# Reading a nanobody interface on a HEPN domain protein

The starting design is a 123-residue nanobody with no reliably predicted position on its target, a HEPN domain-containing protein from Bacteroidota.

Target sequence: MRQQMDEESIQALVSYRMKRAKETLHEADILIKDNCYNAAVNRLYYACYYAVIALLVKNHITAQTHDGVKQMFGMHFVLTGKIDRRYSRFYSQLFNDRMSGDYDDFLFYDEDMLSELRPLSEEFITVIENII

Starting nanobody: EVQLVESGGGLVQAGGSLRLFCAASGFAVSRARISWLRQAPGKRREWVALIRPTGSTEYADSVKDRFTISRDNAKNTVSLQMNSLKPEDTAIYFCARGLFKGDPDDDDNYFLWGQGTQVTVSS

Folding the sequences together gives this model.
């Protein structure tokens, strides 16, 4: 019996996840324009997350949780030097802010924070896309 | 290709002024948080000033009202105007690009550094 994760299925999933990353980045832009900064940070995290899980599936790496995804990304791409350490720090900060925002009603983002976060999110997705 | 390059350092008398420049390549300064930091001999590197993509600025208490950080988007540069200089301002001055949050005094919050430019203030 054949597994559903043949190479053609993997490429389709990679393409879908990268498309979702870019669509989700656009959703963040809409939210930033409407001054919905907390929601925009959530979208920026998921945009980056979709890029990471596209990279993982391209490389036959499984992870079942957001923590697992972060760990596999660090172990397989950052510690090995395939992705610059700066992007590991960025993803970790974004991961932590998403977790805090989900459970901390007093986490407030403003225009200054989004002005820094949005360009870094785009750089992150681009760096991943270049190695897929 | 992505880099920051400082210039404008030198020797100046106490009470004088000096302007430092930080030229960026490979990214737009208008989309980045850029900080100036300094390191005096035998001391830890300390944060001096920052400018955000929005144009908002912050300063360390030790330089507030004497130093001004500004940005020229057309030239892709950030500058630090330093007035009323004191011997205590003697240090190597660095520009650096930082992450979107974190303590500006924490070196781990910066992922791109210039080479530094020496400022010496004589009495």
């Amino acid at each position: 019996m054949r597994q559903q994760m043949d190479e053609e299925s993997i490429q389709a999933l990679v393409s879908y996840r990268m498309k979702r990353a870019k669509e989700t980045l656009h959703e963040a832009d809409i939210l930033i324009k409407d001054n919905c900064y907390n929601a925009a940070v959530n979208r920026l995290y998921y945009a980056c997350y979709y890029a990471v899980i596209a990279l993982l599936v391209k490389n036959h790496i499984t992870a079942q949780t957001h923590d697992g995804v972060k760990q596999m990304f660090g172990m397989h791409f950052v510690l090995t030097g395939k992705i610059d350490r700066r992007y590991s720090r960025f993803y970790s900060q974004l991961f932590n802010d998403r977790m805090s925002g989900d459970y901390d009603d007093f986490l407030f983002y403003d225009e200054d924070m989004l002005s820094e976060l949005r360009p870094l999110s785009e750089e992150f997705i681009t760096v991943i896309e270049n190695i897929i | 290709e992505v880099q920051l390059v400082e210039s404008g350092g030198g020797l100046v008398q106490a009470g004088g002024s000096l302007r430092l420049f930080c030229a960026a390549s490979g990214f737009a300064v208008s989309r980045a948080r850029i900080s100036w930091l300094r390191q005096a001999p035998g001391k830890r590197r300390e944060w001096v000033a920052l400018i955000r993509p929005t144009g908002s600025t912050e300063y360390a208490d030790s330089v507030k009202d004497r130093f001004t950080i500004s940005r020229d988007n057309a030239k892709n540069t950030v500058s630090l105007q330093m007035n009323s200089l004191k011997p205590e301002d003697t240090a190597i001055y660095f520009c650096a690009r930082g992450l979107f949050k974190g303590d500006p005094d924490d070196d781990d919050n910066y992922f791109l550094w210039g080479q530094g430019t020496q400022v010496t203030v004589s009495s």

All structures and binding outcomes here come from computational prediction, not measurement. Numbering is sequential along each chain and follows no antibody scheme. Each step mutates the binder and is compared with the parent sequence, the best design up to that point.

## CDR2 and CDR1

Step 1 is R52Y in CDR2, where the arginine has no assignable contacts. Predicted affinity falls relative to the parent sequence. The variant's placement is also uncertain, so contacts cannot explain why.

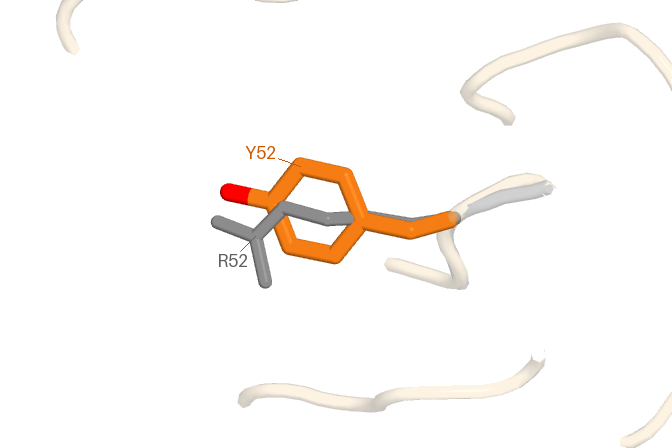
R52Y, with the old binder laid onto the new pose, the old side chain gray and the new one orange; target residues, blue in close-ups, are too distant to draw. Throughout, dashed lines are the polar contacts of just the one model drawn; some don't hold up in repeat predictions, and the text doesn't count them.

Step 2, R31M/T54S, changes a CDR1 arginine and a CDR2 threonine, neither with known partners. The pair is predicted to make a poorer binder. No dependable pose emerges, and the two effects cannot be separated.

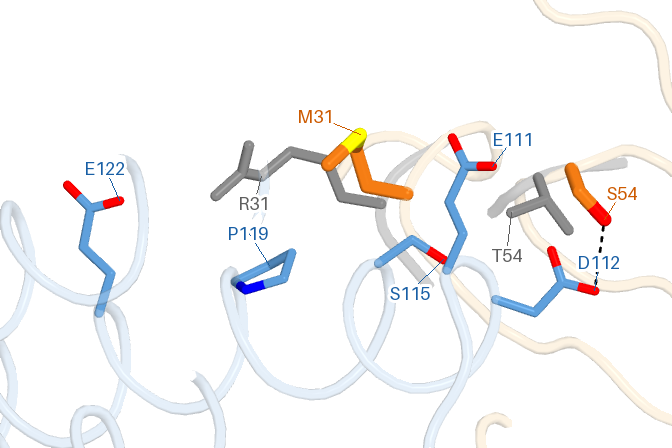
R31M/T54S, with target E111, D112, S115, P119 and E122.

Step 3, T54H, puts a ring in place of that threonine. The variant performs worse than the parent sequence in prediction, again without a structure firm enough to interpret.

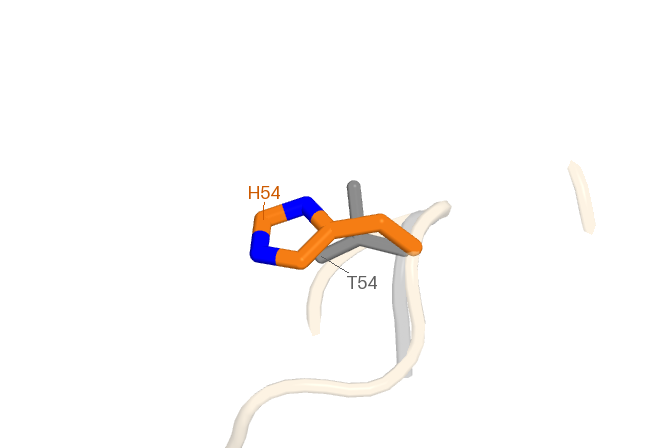
T54H, with the old binder laid onto the new pose and no target residue in range.

## CDR3 and its neighboring loops

Step 4, F100Y, adds a hydroxyl to a CDR3 phenylalanine whose contacts are undefined. The mutation greatly strengthens predicted binding and is carried forward.

The binder now settles against a helical surface. Its Y100 lies against target F90, Q93, L94, D97, E116 and L117, and hydrogen bonds to D97 and the backbone of Q93. The hydroxyl probably fixes the ring in place through bonds that a phenylalanine side chain cannot make.

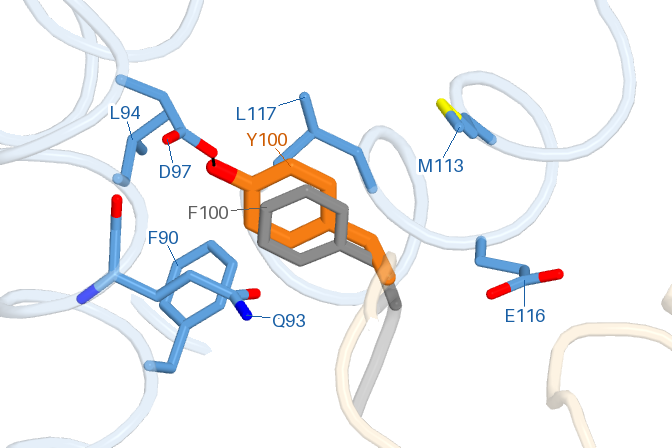
F100Y, with target F90, Q93, L94, D97, E116 and L117.

Step 5 is R33S/L99I. Binder R33, in CDR1, forms a salt bridge with target E116, while binder L99 rests on target F90 and Q93. Modeling suggests a large loss of affinity.

S33 still hydrogen bonds to E116, but the charge pairing is gone. I99 touches target F90, L117 and L120. Binder Y100 gains a backbone hydrogen bond to E116, yet loses its F90 contact and its bond to the Q93 backbone. Either the missing charge or a displaced CDR3 could be responsible.

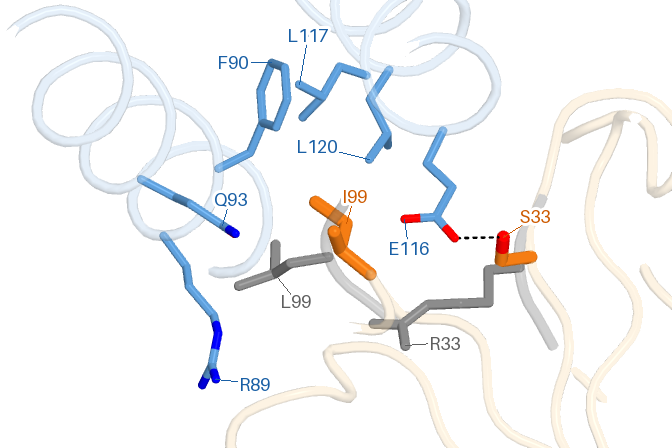
R33S/L99I, with target F90, Q93, E116, L117 and L120.

Step 6, P53Q, replaces a CDR2 proline lying against target S115 and E116. The predicted hold is far looser, and the binder has no clear placement. Glutamine may be too large for a spot so near the helix.

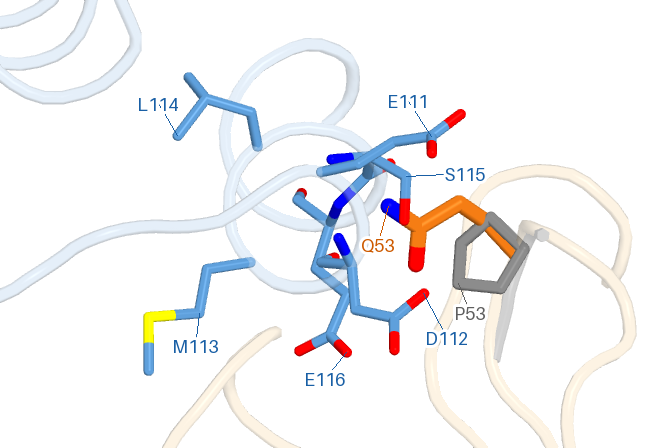
P53Q laid onto the earlier pose, with target E111 through E116.

Step 7, Y100A, removes the ring that contacts target F90 and L117, along with the hydroxyl near D97. Computed affinity drops sharply. No reliable pose remains, which fits a role for tyrosine as an anchor.

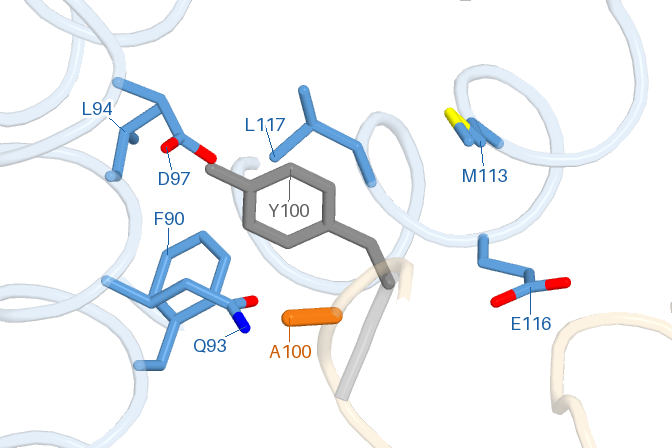
Y100A laid onto the earlier pose, with target F90, Q93, D97 and L117.

## The flanks of the site

Step 8, F111L, changes a CDR3 phenylalanine that touches target R86 and L120. It is predicted to give a better binder, and it joins F100Y in the parent sequence.

L111 sits against target R86 and Y87. Binder L99 reaches target R89, while Y100 adds contact with target M113 and trades packing on L94 for a hydrogen bond to its backbone. Binder V2 loses its R86 contact, and binder Y110 its backbone bond to R89. The smaller hydrophobic side chain may let CDR3 seat more favorably.

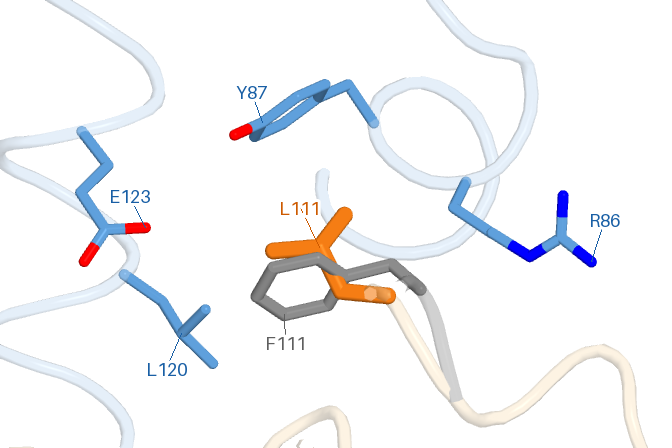
F111L, with the old binder laid onto the new pose beside target R86, Y87, L120 and E123.

Step 9 is T54V. The threonine touches target E111 and D112 and hydrogen bonds to D112. The variant performs far worse in prediction. Valine, nearly the same shape, keeps both contacts but loses the bond, suggesting that this acidic patch needs a well-placed hydroxyl.

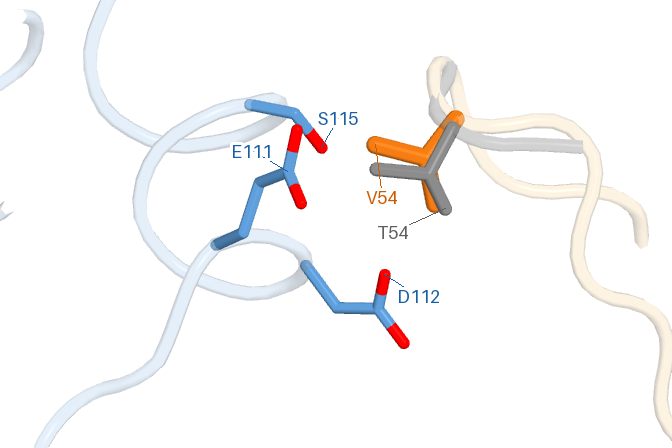
T54V, with target E111, D112 and S115.

Step 10, L111N, puts a polar amide where leucine meets target R86 and Y87. This weakens predicted binding. N111 still touches R86 and bonds to it through the binder backbone. Elsewhere, binder R52 and L99 lose packing on target E116 and R89 respectively, and binder S56 loses its hydrogen bond to target D112. A nonpolar residue here may help position the wider interface.

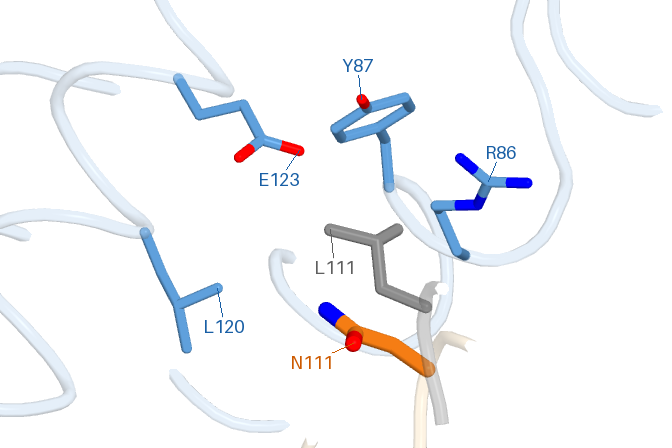
L111N, with target R86, Y87, L120 and E123.

Step 11, R97L, replaces the CDR3 arginine that forms a salt bridge with target E123. In the model, the binder loses much of its affinity and can no longer be placed reliably. The charge pair probably helps orient it.

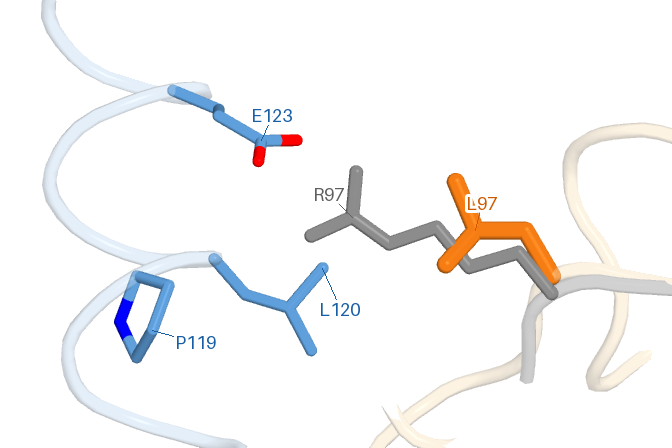
R97L laid onto the earlier pose, with target P119, L120 and E123.

## The acidic helix and the region around D97

Step 12 is R52K/Y100F. Binder R52 touches target D112 and forms a salt bridge with E116, while Y100 hydrogen bonds to target D97 and the backbones of Q93 and L94. The expected hold is far looser, and the pose becomes uncertain. Loss of the hydroxyl is a plausible cause, though this pair alone cannot establish it.

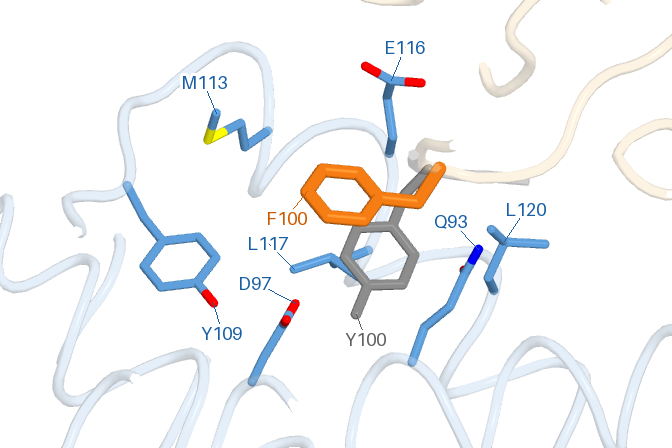
Y100F, with target Q93, D97, Y109, M113 and L117.

Step 13 makes R52K alone, changing the same partner of target D112 and E116. Predicted affinity decreases relative to the parent sequence. K52 forms a salt bridge with D112 but loses E116, and binder D108 gains a salt bridge to target R89. Arginine's broader charged group may suit this patch better. The loss is milder than in step 12, which implicates Y100F in that larger drop.

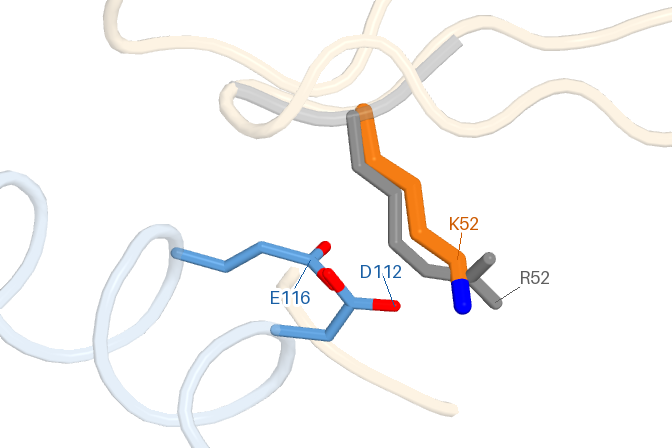
R52K, with target D112 and E116.

Step 14, P53Y/S56K, alters the proline against target S115 and E116 and the serine that hydrogen bonds to target D112. The result is predicted to be a much poorer binder, with no settled pose. Crowding at position 53, a lost bond at 56, or both could explain it.

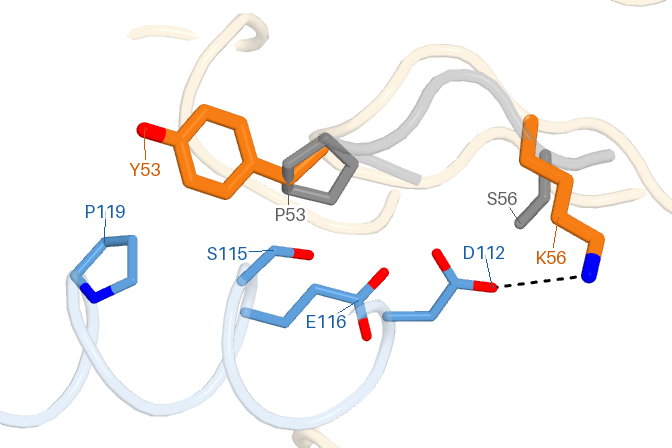
P53Y/S56K, with target D112, S115, E116 and P119.

Step 15, Y100W, enlarges the aromatic residue bonded to target Q93, L94 and D97. The modeled variant performs worse than the parent sequence. W100 packs broadly, reaching target Y109, and hydrogen bonds to Q93, but the D97 and L94 bonds disappear. Binder D108 and N109 also lose their contacts with target R89. Extra ring surface apparently cannot replace tyrosine's bonding geometry.

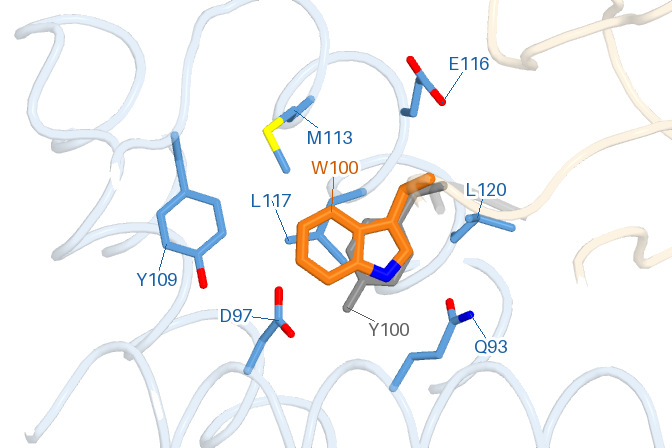
Y100W, with target Q93, D97, Y109, E116, L117 and L120.

Step 16 is P53A/D107K. The proline rests on target S115 and E116, whereas binder D107, in CDR3, only grazes target R86. The pair greatly strengthens predicted binding, and both mutations are kept.

A53 retains proline's contacts and adds a backbone hydrogen bond to E116, while K107 merely brushes target R89. Binder R97 and L111 gain contact with target L120, and Y110 regains its backbone bond to R89. Binder R52 gives up E116 and pairs with D112, and binder R31 loses a salt bridge to target E122. Alanine's backbone NH, which proline lacks, may explain the gain, but neither mutation is tested alone.

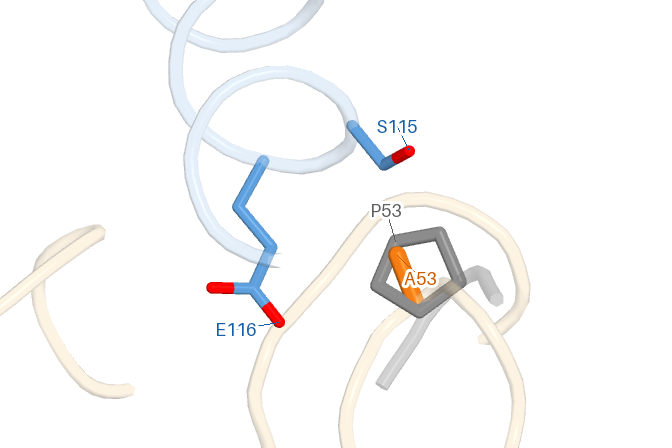
P53A, with target S115 and E116.

Step 17, R97I, replaces an arginine that now lies against target L120 as well as pairing with E123. Modeling indicates a large loss of affinity, and the placement becomes unreliable. As with leucine, a hydrophobic side chain seems unable to stand in for the salt bridge.

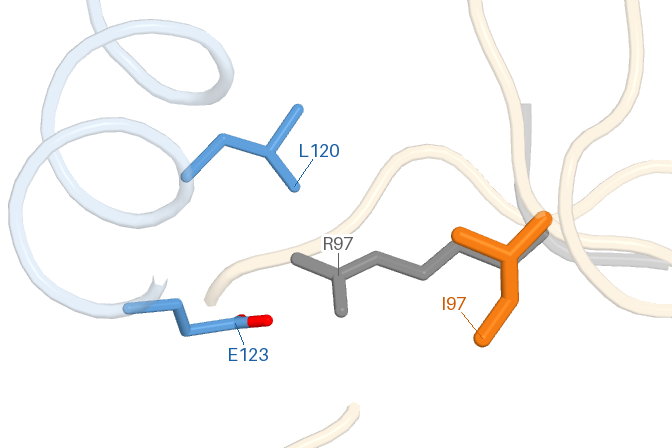
R97I laid onto the earlier pose, with target L120 and E123.

## The interface as a whole

The best design of the series carries P53A/F100Y/D107K/F111L. It is predicted to bind far better than the start, with a confidently modeled interface.

Its sequence: EVQLVESGGGLVQAGGSLRLFCAASGFAVSRARISWLRQAPGKRREWVALIRATGSTEYADSVKDRFTISRDNAKNTVSLQMNSLKPEDTAIYFCARGLYKGDPDDKDNYLLWGQGTQVTVSS

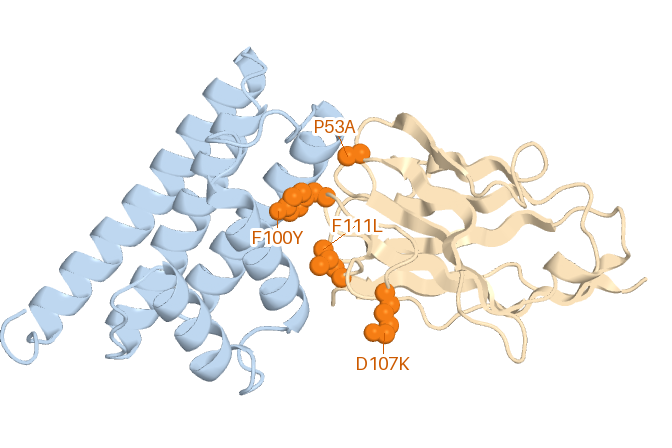
The final complex, with the target pale blue, the binder pale orange and side chains that differ from the start as orange spheres.

The predictions favor tyrosine at binder position 100, with its ring against target F90, M113 and L117 and hydrogen bonds to D97 and the nearby backbone. They favor arginine at 97 for target E123, threonine at 54 for target D112, and arginine at 52 beside that same acidic residue. At binder position 111, leucine does better than phenylalanine or asparagine.

Alanine at 53 and lysine at 107 are supported only as a pair, as is keeping R33 and L99, which face target E116 and F90 respectively. Binder K101 also forms a salt bridge with target D97, but is never varied.

The models disfavor removing the hydroxyl at 54 or 100, enlarging the ring at 100, placing bulky residues at 53, and exchanging the charge at 97 for a hydrophobic side chain.